# Fitting a nanobody to the strands and loops of an AbrB/MazE/SpoVT family protein

A surface that mixes exposed hydrocarbon with charged and polar groups poses an awkward problem: a binder has to cover the greasy parts without leaving the polar ones stripped of water and unpaired. The site on this AbrB/MazE/SpoVT family DNA-binding domain-containing protein from Chloroflexota was such a surface, with leucine, valine and proline lying among glutamates, asparagines and serines. All structures and outcomes described here were predicted by a structural model, and although plausible, they have not been verified by experiment.

Target sequence: MERTHQIVNDQGLHIPLPLIEEYGFRPGEEVIVEMDADGIRITAAALSQTEIEDKALKLLMRHLGDAVVVNASWAENSPLQAWVVAVSPRGHTAQLGEIVFSKRGDLISNLDEALSQMRRQAIQLAATSK

Starting nanobody: QVQLVESGGGLVQAGGSLRLSCAASGSNFNILEMGWYRQAPGKQREVVATSSEDGNTNYADSVKGRFTISRDNDKNTVDLQMNNLKPEDTADYYCRAFAEDEEGYITGYWGQGTQVTVSS

Co-folded model of the target and the binder:
Amino acid sequence: MERTHQIVNDQGLHIPLPLIEEYGFRPGEEVIVEMDADGIRITAAALSQTEIEDKALKLLMRHLGDAVVVNASWAENSPLQAWVVAVSPRGHTAQLGEIVFSKRGDLISNLDEALSQMRRQAIQLAATSK
Amino acid sequence: QVQLVESGGGLVQAGGSLRLSCAASGSNFNILEMGWYRQAPGKQREVVATSSEDGNTNYADSVKGRFTISRDNDKNTVDLQMNNLKPEDTADYYCRAFAEDEEGYITGYWGQGTQVTVSS
């Protein structure tokens, strides 16, 4: 638990940037501010499915080029609570593999291992694509 | 690294039953979730059933009441009991696991698949 003492003034409440960056906030990012009788709660806005898919494609372009498409789904199962991004060859229904992002868009899967799986699967699909 | 090996697929008449089994092997991992997915020819892969390490289960609507997933955390196995099978259950069935490594990364793994064919 991180604790700090801040003072409310005529301009409101200021939280120093280094402190809020530890919780994943960046300058220019949107936050959700919830206020009720118990206090003020500030959270990062979650990324949408489209935003996650764009981020995944940008990441994958450096490794797989434009030969793949993605489909992100939200894992409602309690232990994950993450975006699971299925990766498939363009024009193909078979999957190569998956990568996992947090709701804020941080990559939480082991990228090297995921890419190894995808490359092995691509070879297997090519061998059986008749 | 985690490897998944499926077994139990085959040909069965409509109304019949099959039991699929999947074993996860590897070292230095914690399996957070295991499950079964399926892919019929020309269709996208879809979830059939999942089981988390804490015992929560989820099922696709199309299989509720007919399929039962069970997990053995000690053996890292997951089974799918499929009852009252229908021709539309015909598909390649894939075992899937999400595993957390010692560094906290979560990676998804797939088996090679096992074919289930349900004849009318």
């Amino acid at each position: 638990m991180e604790r700090t003492h801040q003072i409310v003034n005529d301009q409101g409440l200021h939280i120093p940037l280094p402190l809020i960056e530890e919780y994943g906030f960046r300058p220019g990012e949107e936050v959700i501010v919830e206020m009720d009788a118990d206090g003020i709660r500030i959270t990062a806005a979650a990324l949408s499915q489209t935003e996650i898919e764009d981020k995944a494609l940008k990441l994958l372009m450096r490794h797989l080029g434009d030969a793949v498409v993605v489909n992100a789904s939200w894992a409602e199962n309690s232990p994950l609570q993450a975006w699971v991004v299925a990766v498939s060859p363009r024009g193909h229904t078979a999957q190569l593999g998956e990568i996992v992002f947090s709701k804020r868009g941080d990559l939480i899967s082991n990228l090297d291992e995921a890419l190894s799986q995808m490359r092995r699967q691509a070879i297997q699909l090519a061998a059986t694509s008749k | 690294q985690v490897q998944l090996v499926e077994s139990g697929g085959g040909l069965v008449q409509a109304g019949g039953s099959l039991r699929l089994s999947c074993a996860a092997s590897g070292s230095n991992f914690n399996i957070l979730e295991m499950g079964w997915y399926r892919q019929a020819p020309g269709k996208q892969r879809e979830v059939v059933a999942t089981s988390s390490e804490d015992g929560n289960t989820n099922y696709a609507d199309s299989v509720k009441g007919r399929f039962t997933i069970s997990r053995d955390n000690d053996k890292n196995t997951v089974d799918l009991q499929m009852n009252n099978l229908k021709p539309e259950d015909t598909a390649d069935y894939y075992c899937r696991a999400f595993a957390e490594d010692e560094e906290g990364y979560i990676t998804g793994y797939w088996g090679q698949g096992t074919q289930v064919t349900v004849s009318s």

Residues are numbered sequentially along each chain, without an antibody numbering scheme. At the start, CDR3 made most of the contacts. Its R96 formed a salt bridge with target E98, its F98 lay against target L80, V84 and V100, and its I106 paired backbone to backbone with target I108. Each variant was compared with its parent, the best design up to that point.

## N58K + G108P

In the starting nanobody, N58 of CDR2 grazed target N77, and G108 of CDR3 made a backbone hydrogen bond to target Q117. The variant ranked far higher and became the parent. K58 now rested against target N77, while P108 traded the hydrogen bond for contact with V100 on a target strand. Lysine's reach and proline's rigid, nonpolar ring could both have contributed, but their effects were not separated.

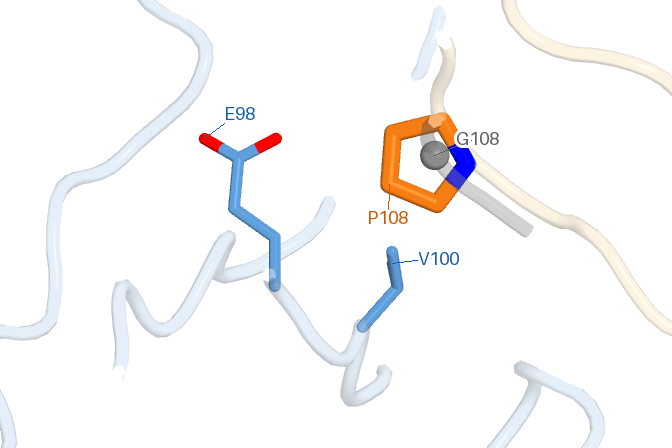
G108P beside target E98 and V100, with the old side chain in gray, the new one in orange and target residues in blue. The close-ups each come from a single predicted structure, whose polar contacts are dashed; the discussion ignores those that don't recur across predictions.

## K58R + P108F

The same binder positions changed again, with arginine replacing the lysine against target N77 and phenylalanine replacing the proline on target V100. This pair underperformed badly in silico, and the nanobody could no longer be placed with confidence. The aromatic ring may have been too large for the proline's niche, though arginine could have shared the blame.

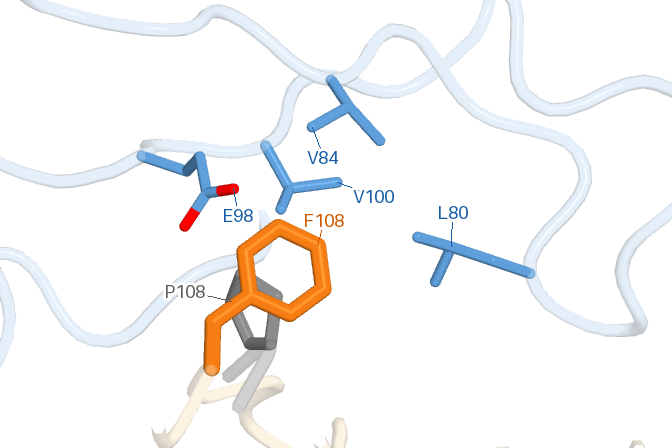
P108F among target L80, V84, E98 and V100.

## Y109D

Binder Y109, at the end of CDR3, had no consistent target contact in the parent. With aspartate there, the design ranked far lower and had no reliable pose. A new negative charge near target E113 may have been repelled, or the tyrosine may have been supporting the shape of its own loop.

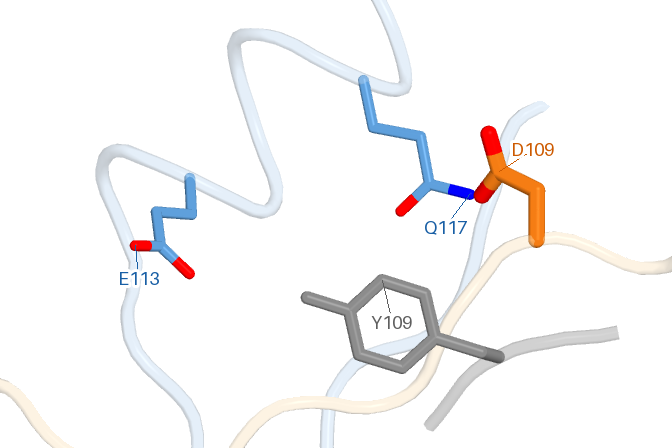
Y109D laid onto the parent's pose, near target E113 and Q117.

## G104Y + Y105S

These replacements moved a tyrosine one step back along CDR3. Binder G104 had only brushed target I108, whereas Y105 had lain across target loop residues S109 and N110. The variant ranked lower. Y104 gained no better purchase than glycine, and S105 reached only target N110. Hydrogen bonds appeared from binder I106 and T107 to that loop, but apparently did not make up for moving the ring or losing the flexible glycine.

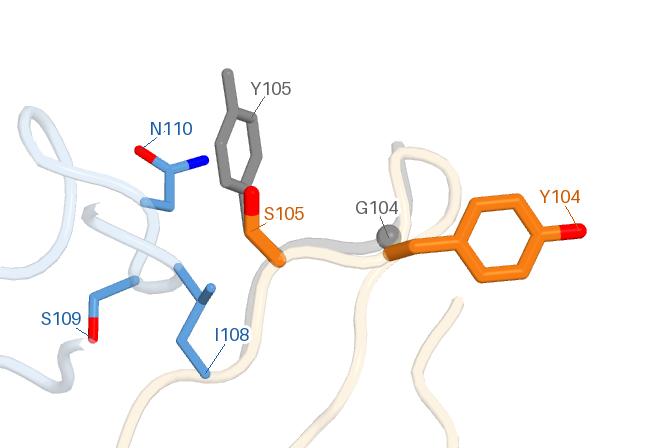
G104Y + Y105S alongside target I108, S109 and N110.

## D101T + P108S

In the parent's CDR3, D101 skimmed target N110 and P108 sat on target V100. Threonine and serine at these positions were together expected to hurt considerably. The pose shifted: T101 had no steady partner, S108 hydrogen-bonded to target E98, and binder W110 settled against that glutamate. Losing proline's shape and nonpolar contact was a plausible cause, although D101T was not tested alone.

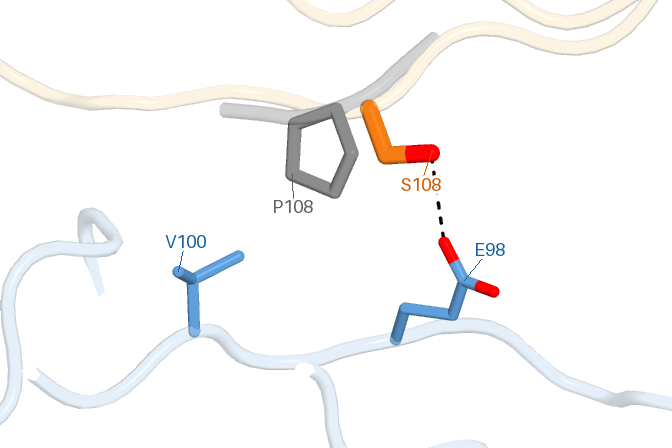
P108S next to target E98 and V100.

## E33L

Binder E33, in CDR1, hydrogen-bonded to target S78 and leaned on both that serine and P79. Leucine underperformed it in silico. The new side chain made only glancing contact with target N77 and S78, so a hydrogen bond seemed to have been surrendered for little packing in return.

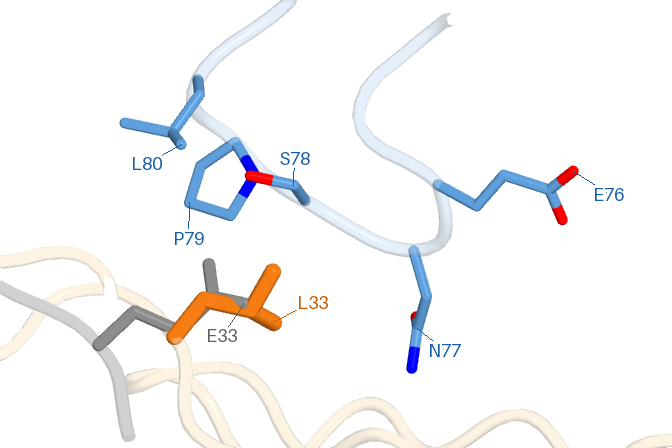
E33L facing the target stretch from E76 to L80.

## R96I + P108F

Isoleucine replaced the CDR3 arginine that paired with target E98, and phenylalanine again replaced the proline on target V100. The design ranked far below the parent, with no trustworthy placement. Removing the glutamate's countercharge was probably costly. However, both variants containing F108 lost their pose, so this one could not establish the salt bridge's worth.

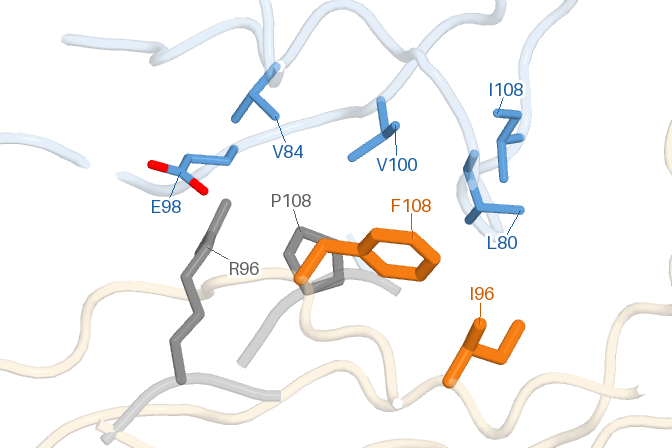
R96I + P108F with target L80, V84, E98, V100 and I108.

## E33L + I106V + T107N

Leucine again replaced binder E33, the partner of target S78 and P79, this time alongside two CDR3 replacements. Binder I106 had touched target L80 and paired with the backbone of target I108, while T107 had hardly reached target N110. The combination outperformed the parent in silico, and all three replacements were carried forward.

V106 kept the old contacts and added packing against target I108, N107 hydrogen-bonded to the backbone of target N110, and L33 rested on target S78. Because E33L alone had ranked lower, the gain probably came from one or both CDR3 replacements, or from their giving leucine a better setting.

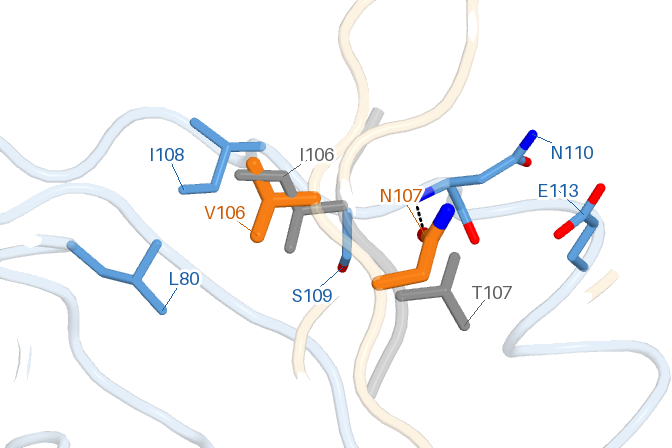
I106V + T107N near target L80, I108, S109, N110 and E113.

## D54E

Binder D54, in CDR2, had no persistent target contact, and glutamate lengthened it by one methylene while keeping its charge. The variant ranked lower. E54 found no steady partner either, so the contacts did not explain the result.

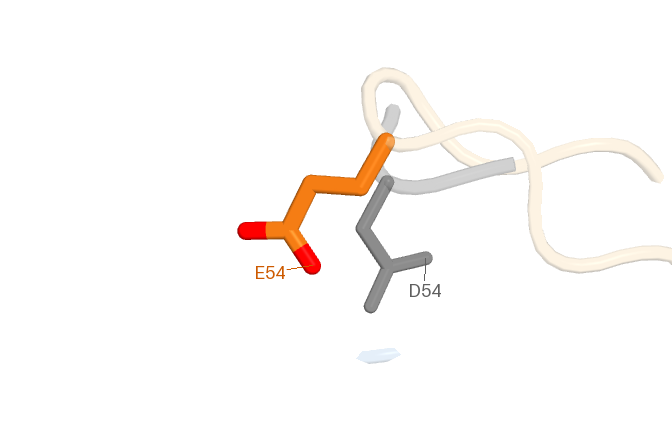
D54E, with no target residue close enough to be drawn.

## E53I

The neighboring CDR2 residue, E53, also lacked a steady partner on the target. Isoleucine here was expected to help, and this variant became the parent. I53 lay against target P79, binder S52 closed onto target N77, and binder N56 gained hydrogen bonds to target N77 and S78. Exchanging a carboxylate for hydrocarbon beside the proline ring probably seated CDR2 well enough for its polar groups to engage.

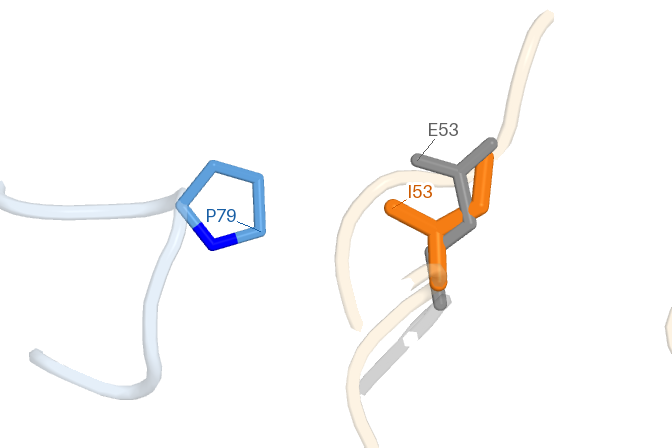
E53I beside target P79.

## T50L

T50 in the binder's CDR2 hydrogen-bonded to target N77 through both backbone and side chain. The leucine variant underperformed in silico. L50 scarcely reached that asparagine, binder S52 and N56 lost their contacts with it, and binder L33 left target L80, which it touched in this parent. CDR3 gained some contacts, but the small, hydroxyl-bearing threonine seemed to matter more by organizing the area around target N77.

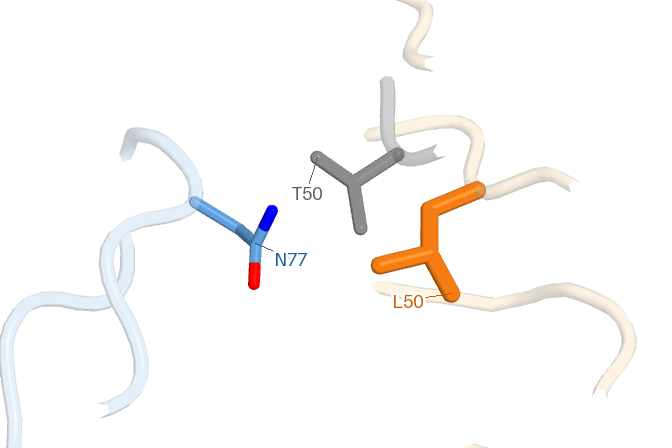
T50L next to target N77.

## N107T + P108G

Two CDR3 positions reverted to their starting residues, removing the asparagine bonded to the backbone of target N110 and the proline on target V100. The result ranked lower. T107 held no steady contact and G108 merely grazed target E98. Either loss might have explained the decline, which came despite a new contact between binder F98 and target A75.

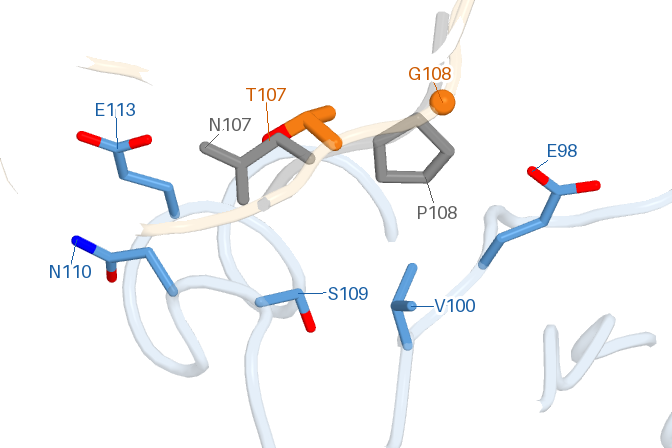
N107T + P108G with target E98, V100, S109, N110 and E113.

## Y105L

Binder Y105, lying over target S109 and N110, was now replaced on its own. Leucine ranked far lower. It still touched both residues and even reached target I108, but across the interface binder L33 lost target L80, and binder T50 and S52 lost contacts with target N77. Taken with the earlier serine variant, this suggested that tyrosine helped set a favorable fit that extra local contacts could not replace.

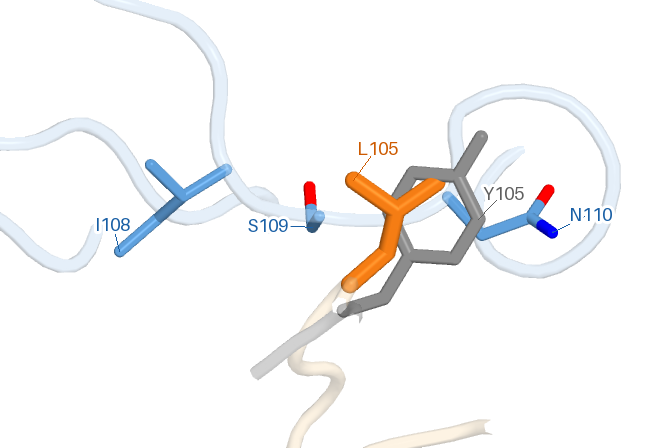
Y105L against target I108, S109 and N110.

## E102R + V106I + P108G

In the parent's CDR3, E102 had no regular partner, V106 both touched and backbone-paired with target I108, and P108 covered target V100. Together, the three replacements were expected to hurt. R102 remained unengaged, I106 kept the pairing and reached target L80 and S109, and G108 regained its bond to target Q117. Meanwhile, CDR1 and CDR2 lost contacts with target L80 and N77, so CDR3 may have resettled at their expense.

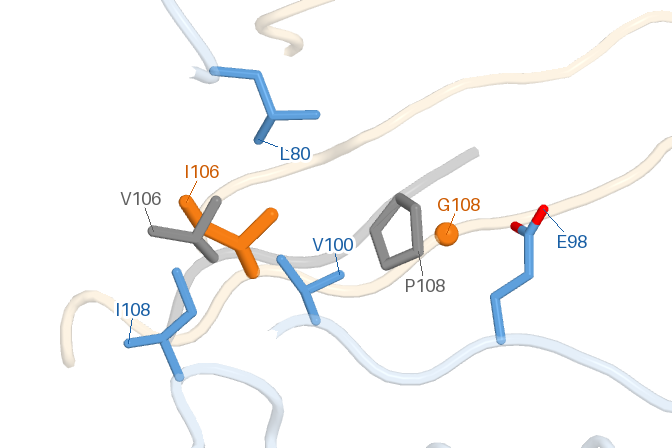
V106I + P108G near target L80, E98, V100 and I108.

## T50Y + D54L

Both replacements fell in CDR2, where T50 hydrogen-bonded to target N77 and D54 had by now come to rest on target P79. The variant fell far down the ranking and had no dependable pose. As with leucine at binder position 50, a bulkier residue probably disrupted the fit around target N77, though the part played by D54L was unknown.

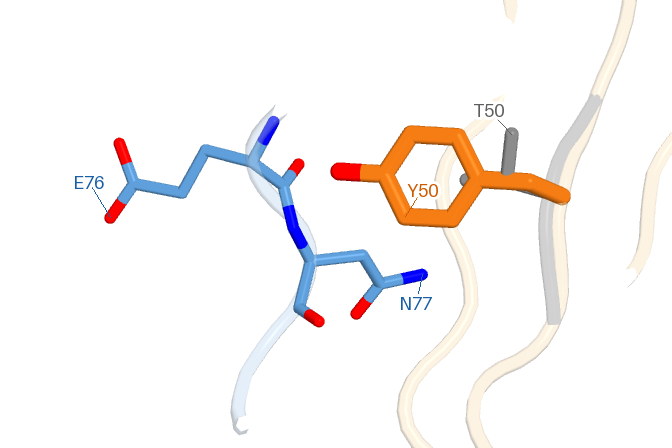
T50Y superimposed on the parent's pose, beside target E76 and N77.

## D54W + F98M + N107Y

Binder D54 had contacted target P79, F98 had covered target L80 and V84, and N107 had bonded to the backbone of target N110. Replacing all three was expected to hurt severely, and no convincing arrangement of the complex emerged. Crowding by the new rings and loss of phenylalanine's broad nonpolar face were both possible causes.

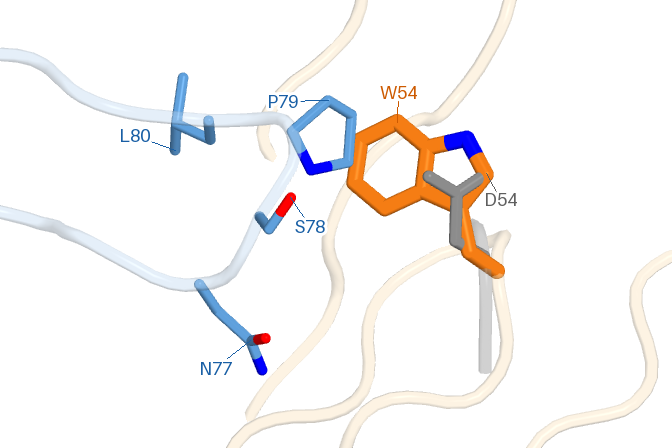
D54W laid onto the parent's pose, with target N77, S78, P79 and L80.

## T50V + K58R + N107L

Each of these binder positions supplied hydrogen bonding in the parent: T50 to target N77, K58 to the backbone of target E76, and N107 to the backbone of target N110. The variant underperformed by a wide margin in silico, and its placement was uncertain. Valine and leucine side chains cannot hydrogen-bond, which offered one explanation, but R58 had also appeared in an earlier variant that lost its pose.

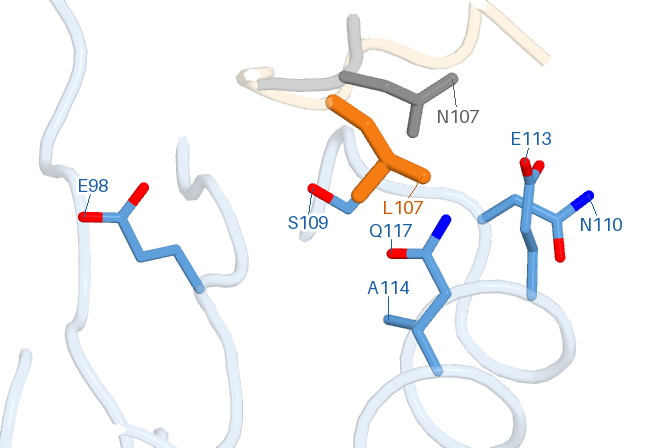
N107L amid target E98, S109, N110, E113, A114 and Q117.

## L32F + L33H

In CDR1, L32 lightly touched target P79, while L33 lay against target N77 and L80. With rings at both positions, the design ranked far lower. F32 took over target L80 and H33 moved to target S78 and P79, while binder T50 and S52 lost their hydrogen bonds to target N77 and S78. The larger side chains may have displaced CDR2 from this stretch.

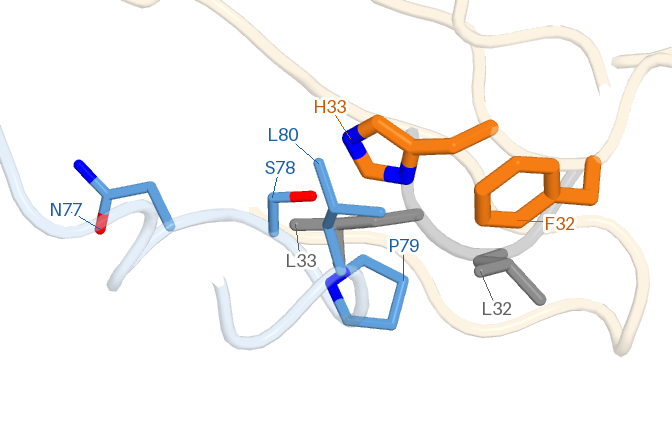
L32F + L33H facing target N77, S78, P79 and L80.

## E33L + E53I + N58K + I106V + T107N + G108P

The best design overall was the one produced by E53I, carrying these six replacements. It ranked far higher than the starting nanobody, and its interface was predicted with confidence.

Final nanobody: QVQLVESGGGLVQAGGSLRLSCAASGSNFNILLMGWYRQAPGKQREVVATSSIDGNTKYADSVKGRFTISRDNDKNTVDLQMNNLKPEDTADYYCRAFAEDEEGYVNPYWGQGTQVTVSS

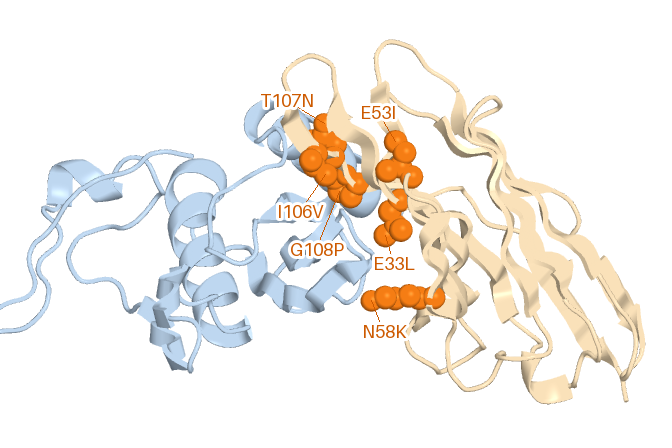
The whole final complex, with the target in pale blue, the binder in pale orange and side chains that differ from the start as orange spheres.

## What this target wants from a binder

Along target E76 to L80, the predictions favored aliphatic packing beside well-placed hydrogen bonds. Binder I53 covered target P79, a small polar T50 engaged target N77, and binder S52, N56 and K58 bonded to the target backbone. Binder L33 was favored only in company with the CDR3 replacements.

Against the target strands, the preferred designs kept an aromatic F98 on target L80 and V84, a compact P108 on target V100, and a positive R96 and hydrogen-bonding W110 at target E98. Along the target loop from I108 to N110, they used an aromatic Y105, a small branched V106 with its backbone paired, and the amide of N107. Single replacements most directly supported binder T50, I53 and Y105, while the case for most other positions rested on combined replacements or modelled contacts.

The predictions disfavored bulk at binder position 50, paired rings at 32 and 33, and every variant that gave up P108. Residues without steady contacts were not free to change either, as Y109D and D54E showed. Extra CDR3 contacts did not raise the ranking when the modelled hold around target N77 was loosened.